# Reviewing a nanobody against thioredoxin domain-containing protein 17

The target is thioredoxin domain-containing protein 17 from Lymnaeoidea, a group of freshwater snails, and the sequence may cover just one domain.

Target sequence: MNMVRTISVHGYEALTKALSGIQGSVYILFSGSQDEYGVSWCPDCVKAEPVINKNLEKAPSDATFIHCHVGDRNYWKKQDNEFRKDPKFLVKCVPTLLKFGSPQRLEEEQLFKDDLIQMMFEED

The site spans an N-terminal strand, neighbouring helices and an exposed loop. The binder is a 121-residue nanobody, numbered sequentially along its chain rather than by an antibody scheme.

Starting binder: QVQLVESGGGLVQAGGSLRLSCAASGFTVSGDDAHWYRQAPGKEREWVAAIRGSKGVTHYADSVKGRFTISRDNAKNTVYLQMNSLKPEDTAVYYCNVLALVEPGISRAYWGQGTQVTVSS

Initially, the binder's CDR3 runs along the target strand from Thr6 to His10 and reaches the helix bearing Lys17. CDR2 meets target Glu36, Tyr37 and Glu49, while the framework covers target Met1 and Met3.

Every structure and binding verdict here comes from computation, not experiment. Each variant is built on the incumbent, the best design so far, and compared with it.

## 1. G105N and R108I

In CDR3, Gly105 makes a backbone hydrogen bond with target His10, and Arg108 rests on target Ile7, close to the like-charged Arg5. The predicted annotation for this pair is affinity-enhancing, and it becomes the incumbent.

Asn105 keeps the bond and adds packing against His10, while Ile108 only grazes target Thr6 and Ile7. The added packing, relief of charge repulsion, or both could explain the gain.

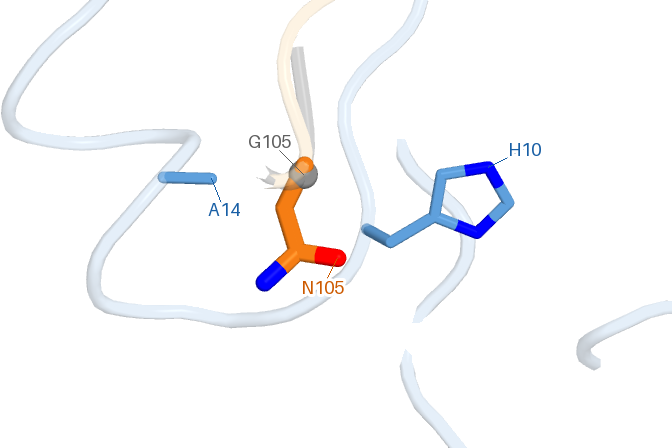
G105N beside target His10 and Ala14, with the old side chain gray, the new one orange and target residues blue. The close-ups each come from a single predicted structure, whose polar contacts are dashed; the text follows the consensus of the predictions, so the two can differ.

## 2. S54T and V57L

In the incumbent's CDR2, Ser54 has no steady contact, and Val57 packs against target Tyr37. What this variant does to predicted binding is improve it, so both substitutions carry forward.

Thr54 makes a backbone hydrogen bond with target Glu36, and Leu57 stays on Tyr37. Threonine may steady the loop, and the longer leucine may fit the aromatic ring better.

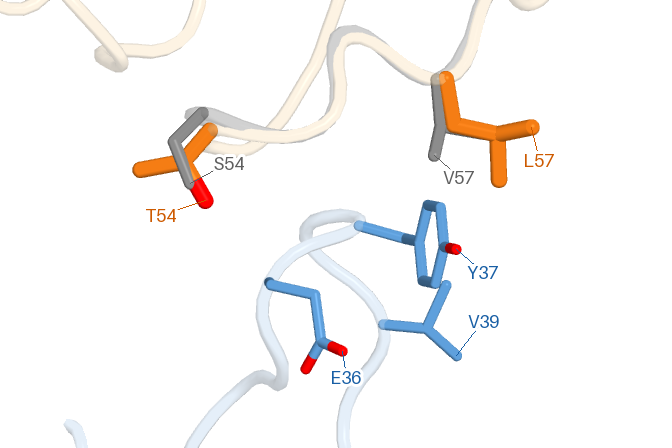
V57L and S54T near target Glu36, Tyr37 and Val39, with the old binder laid onto the new pose.

## 3. I106Y and S107I

CDR3's Ile106 lies against target Val9, Ala14 and Lys17, and Ser107 pairs its backbone with target Ser8. Taken as a whole, this variant may well bind far less tightly than the incumbent.

The model finds no convincing placement for it. Enlarging adjacent residues could crowd the junction of strand and helix, but no contacts are available to show this.

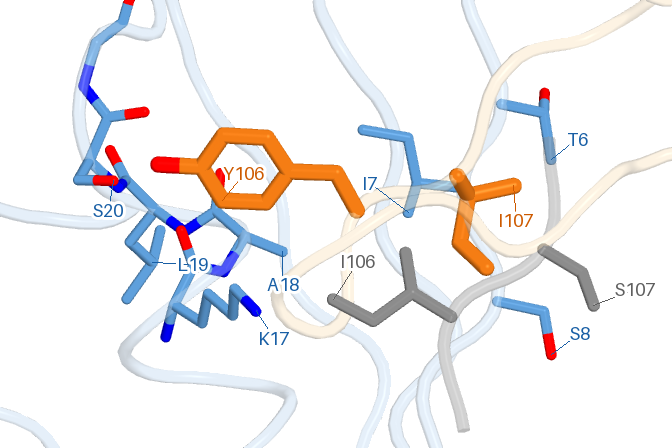
S107I and I106Y laid onto the earlier pose, near target Thr6 to Ser8 and Lys17 to Gly21.

## 4. L99R and S107R

Both CDR3 residues meet target Ser8, Leu99 through packing and Ser107 through a backbone hydrogen bond. Introduced into this binder, the two arginines are a predicted setback.

Arg107 preserves the bond, but Arg99 merely brushes target Ser8, Glu49 and His67. Trading a nonpolar contact for long, charged side chains that find no salt bridge plausibly accounts for the loss.

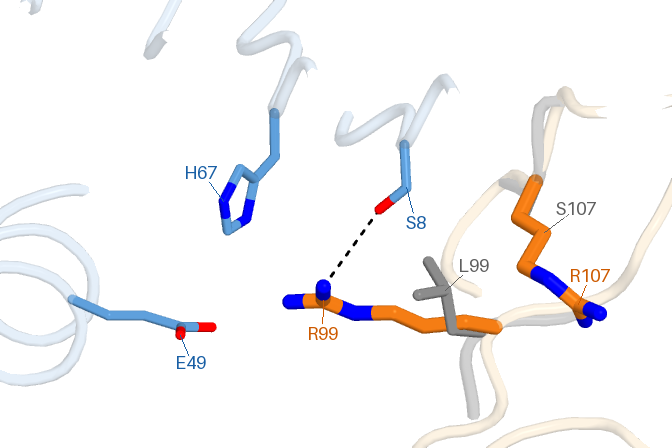
S107R and L99R with target Ser8, Glu49 and His67.

## 5. K55R and L57V

CDR2's Lys55 bonds to the backbone of target Glu36 and packs against Glu36 and Tyr37; Leu57 also touches Tyr37. With these substitutions, the binder is expected to bind less tightly.

Arg55 gains a salt bridge with Glu36 but gives up the backbone bond and Tyr37. Val57 still reaches Tyr37, while framework Gln39 leaves target Met1. The new ion pair apparently cannot repay the lost fit.

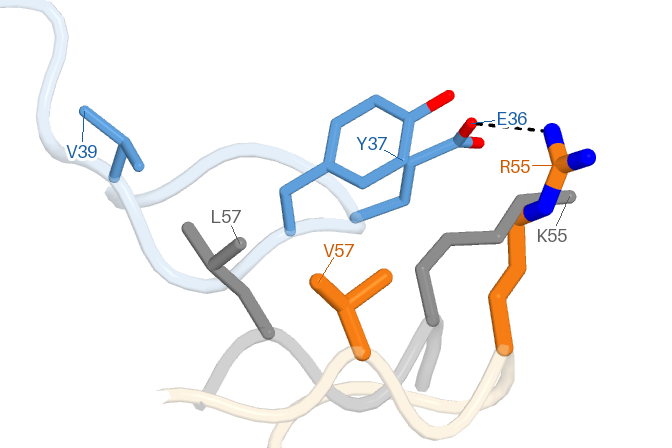
K55R and L57V beside target Glu36, Tyr37 and Val39.

## 6. R52T and I106L

CDR2's Arg52 forms a salt bridge with target Glu49, and CDR3's Ile106 covers target Val9, Ala14 and Lys17. The computed annotation for the pair is strongly affinity-reducing.

Thr52 bonds to the target's Glu36 backbone instead, and binder Thr54 loses its own bond there. Leu106 shifts to target Ile7, Val9 and Ala18. Framework Glu44 gains a salt bridge with target Lys54, but this seems poor compensation for disturbing both loops.

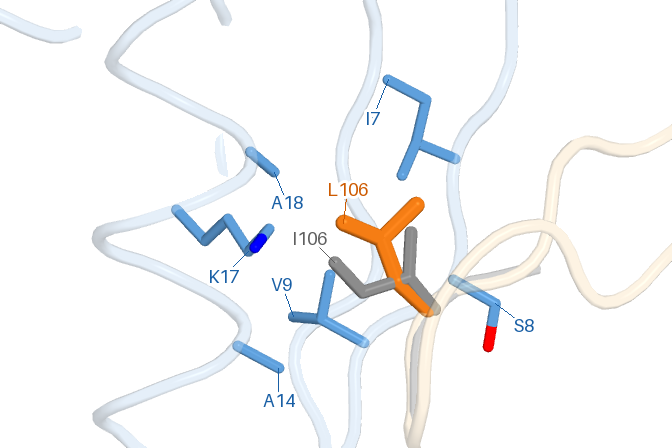
I106L among target Ile7, Ser8, Val9, Ala14, Lys17 and Ala18.

## 7. A109R

Near the end of CDR3, Ala109 packs against target Thr6 and hydrogen-bonds to its backbone. The predicted effect of A109R is to improve binding, and this variant becomes the incumbent.

Arg109 makes the same contacts, so they do not explain the gain. A longer side chain might cover more of Thr6, but no new salt bridge appears.

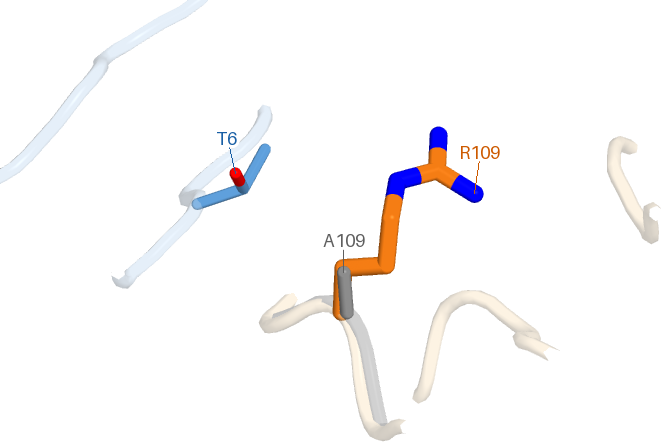
A109R beside target Thr6.

## 8. R52Y and R109K

Binder Arg52 pairs with target Glu49, while Arg109 holds target Thr6 through packing and a backbone bond. This variant may well bind much less tightly than the incumbent.

Lys109 retains the Thr6 contacts. Tyr52 settles on target Tyr37 and Gly38, and binder His59 bonds to the Tyr37 backbone, but the salt bridge disappears, as do the bonds from Thr54 and Lys55 to target Glu36. The rearranged CDR2 is the likelier cause.

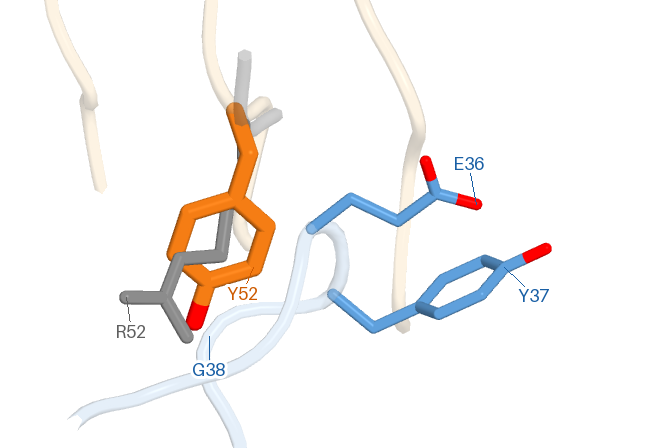
R52Y near target Glu36, Tyr37 and Gly38, with the old binder laid onto the new pose.

## 9. R52Y and S107I

These substitutions replace binder Arg52, the partner of target Glu49, and Ser107, which pairs with the target's Ser8 backbone. Together they are a major setback for predicted binding.

No reliable complex emerges. Each substitution has already appeared in a much weaker prediction, and disturbing both loops may leave neither able to anchor the binder.

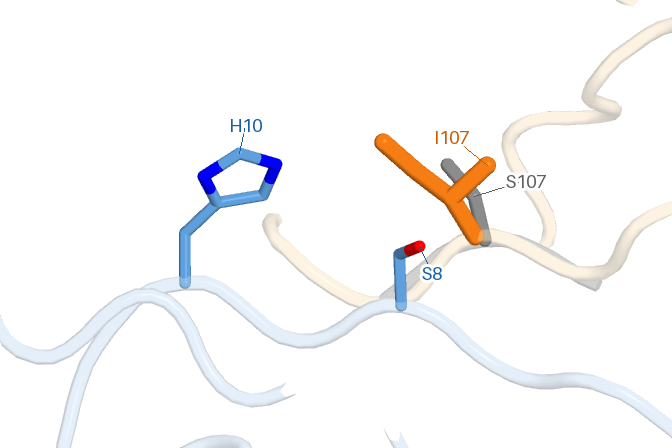
S107I with target Ser8 and His10.

## 10. G53S and L99P

CDR2's Gly53 lightly touches target Glu36, Tyr37 and Gly38, and CDR3's Leu99 rests on target Ser8. With this pair, the binder is expected to bind far less tightly.

Neither new residue holds a steady contact. Binder Arg52 trades its salt bridge for packing on Gly38, and Thr54 loses its bond to Glu36. Replacing glycine and introducing proline both restrict the backbone, so either could reshape a loop.

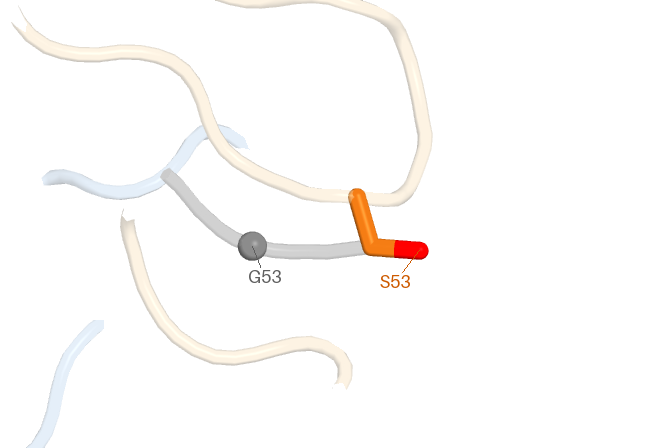
G53S with the old binder laid onto the new pose and no target residue close enough to draw.

## 11. S107I

Only Ser107 changes here, the CDR3 residue bonded to the backbone of target Ser8. The predicted annotation for S107I is sharply affinity-reducing.

Ile107 keeps the bond and even packs against Ser8, but binder Leu99 loses its contact there. The branched side chain probably crowds out its neighbour. This substitution is costly by itself, so variants 3 and 9 say little about their other substitutions.

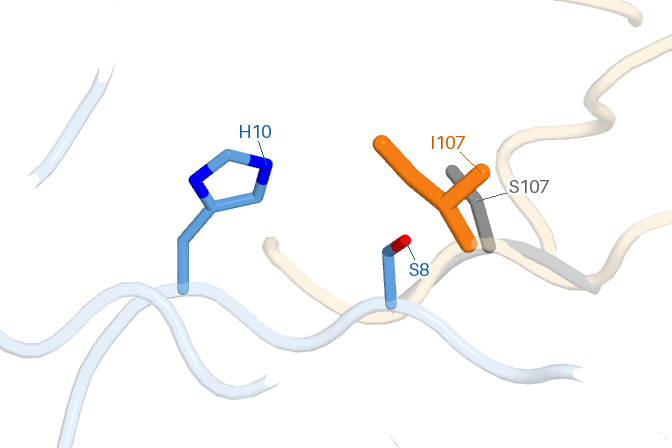
S107I alongside target Ser8 and His10.

## 12. L57V and S107P

Binder Leu57 packs against target Tyr37, and Ser107 supplies the backbone link to target Ser8. What this variant does to modelled binding is reduce it.

The binder docks differently, with Val57 making no steady contact and Pro107 lying against the target's Arg105. Proline lacks a backbone amide hydrogen, which may break the strand pairing that sets the original position.

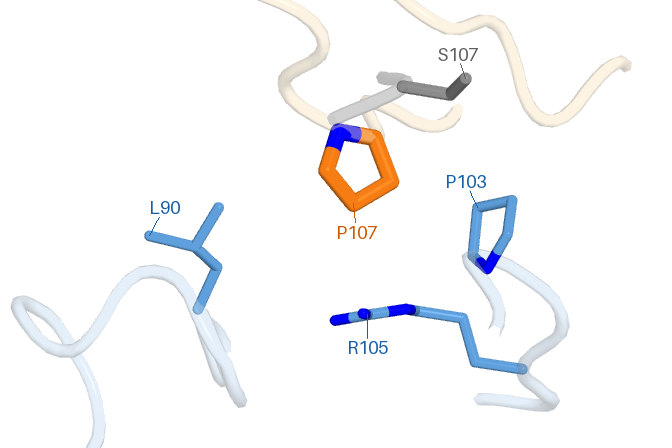
S107P near target Leu90, Pro103 and Arg105, with the old binder laid onto the new pose.

## 13. G53T and N105P

Binder Gly53 skims the target loop from Glu36 to Gly38, while Asn105 packs against target His10 and bonds to its backbone. As a whole, this variant may well bind far more weakly.

Its placement is too uncertain to interpret. Threonine could strain the CDR2 turn, and proline could disrupt pairing with His10.

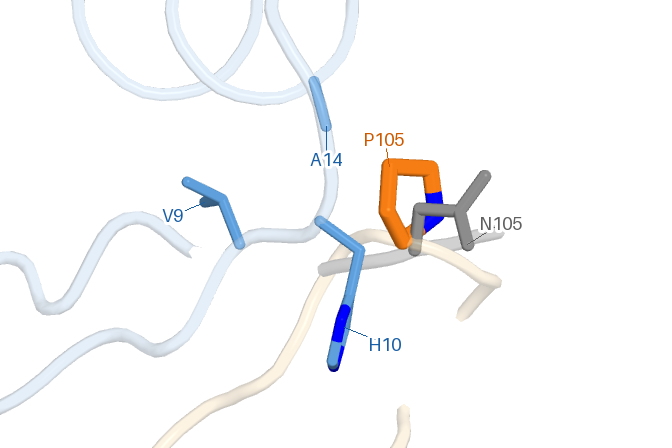
N105P laid onto the earlier pose, near target Val9, His10 and Ala14.

## 14. R52M and R109Y

The binder's Arg52 forms the salt bridge to target Glu49, and its Arg109 sits against target Thr6. Replacing both is a predicted setback for binding.

Tyr109 keeps the packing and backbone bond, whereas Met52 only grazes target Glu36 and Tyr37. Methionine offers length without charge, so the missing salt bridge is a likely cause, although position 109 may contribute.

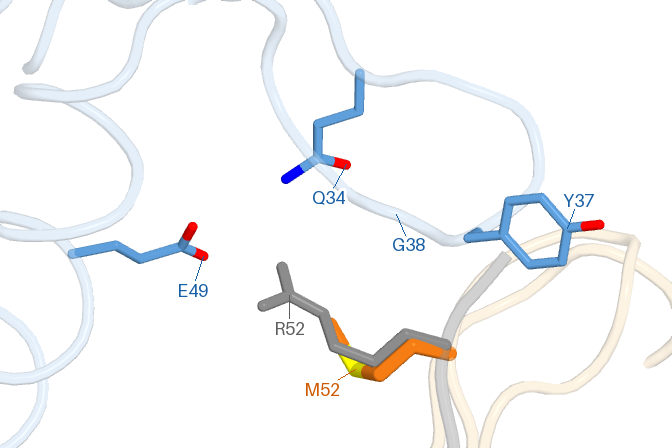
R52M with target Gln34, Tyr37, Gly38 and Glu49.

## 15. R52E and N105P

Binder Arg52 faces target Glu49, and Asn105 engages target His10. With these substitutions, the binder is expected to bind much less tightly.

The model cannot place the binder with confidence. Glu52 would turn attraction to Glu49 into repulsion, and Pro105 again threatens the backbone pairing; either might suffice.

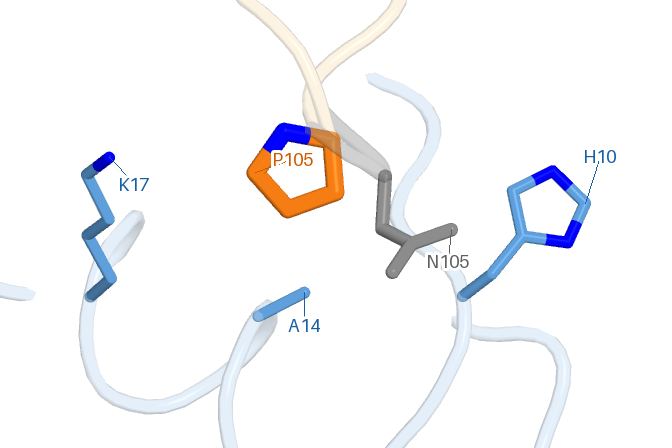
N105P near target His10, Ala14 and Lys17.

## 16. R52P and N105D

The same binder positions change, Arg52 at target Glu49 and Asn105 at target His10. The computed annotation is strongly affinity-reducing.

Asp105 preserves both kinds of contact with His10. Pro52 has no steady partner, and binder Thr54 and Lys55 lose their bond and packing, respectively, with target Glu36. This points toward CDR2, without clearing the new negative charge at 105.

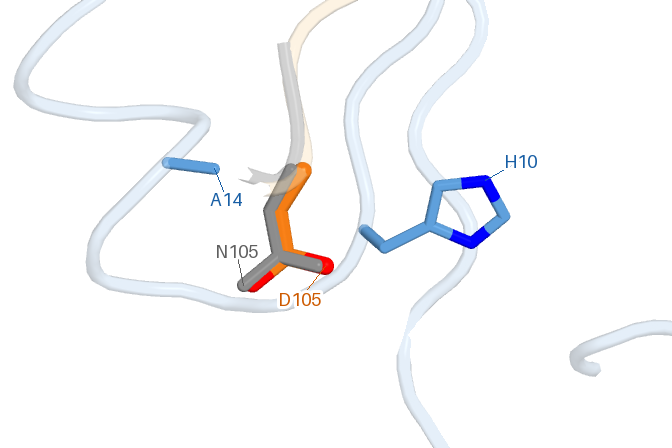
N105D beside target His10 and Ala14.

## 17. E103W and N105H

In CDR3, Glu103 forms a salt bridge with target Lys17, and Asn105 holds target His10. The predicted effect of this variant is to reduce binding greatly.

The binder adopts another pose, where Trp103 has no steady contact and His105 just brushes the target's Pro103. Losing the charge pair while adding bulky rings may dislodge the loop.

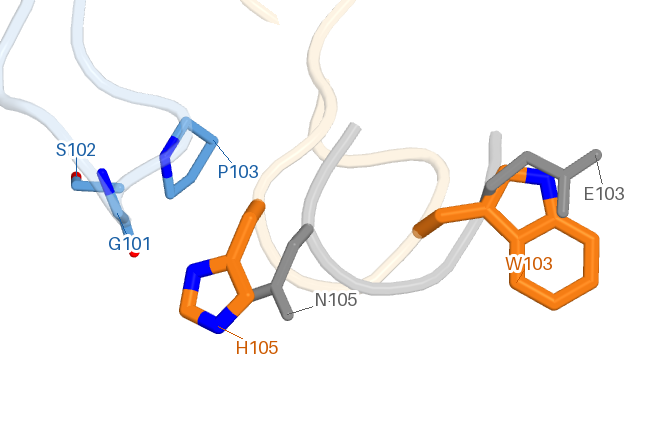
N105H and E103W near target Gly101, Ser102 and Pro103, with the old binder laid onto the new pose.

## The resulting design and what the target favors

The best design is variant 7, carrying S54T, V57L, G105N, R108I and A109R. It is predicted to bind far better than the start, with a confidently modelled interface.

Final binder: QVQLVESGGGLVQAGGSLRLSCAASGFTVSGDDAHWYRQAPGKEREWVAAIRGTKGLTHYADSVKGRFTISRDNAKNTVYLQMNSLKPEDTAVYYCNVLALVEPNISIRYWGQGTQVTVSS

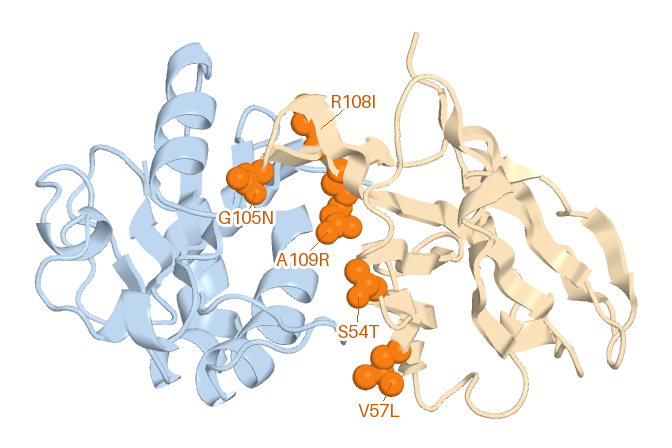
The final complex, with the target pale blue, the binder pale orange and side chains that differ from the start as orange spheres.

The predictions favor a CDR3 whose backbone pairs with target His10, Ser8 and Thr6 through binder positions 105, 107 and 109. Asparagine suits 105, arginine suits 109, and small serine at 107 appears to leave room for Leu99. Hydrophobic Ile106 fits against target Val9, Ala14 and Lys17, and acidic Glu103 complements Lys17. An uncharged residue at 108 may help near target Arg5.

In CDR2, they favor Arg52 opposite target Glu49, glycine at 53, Thr54 and Lys55 bonded to the target's Glu36 backbone, and Leu57 on target Tyr37. Framework Arg45, Tyr95 and Trp111 cover the target's N-terminal methionines, with Arg45 also pairing with target Glu57.

The clearest thing to avoid is isoleucine at 107. The predictions also disfavor prolines in the contacting loops and giving up the salt bridges from binder positions 52 and 103, although those changes always came with a second substitution.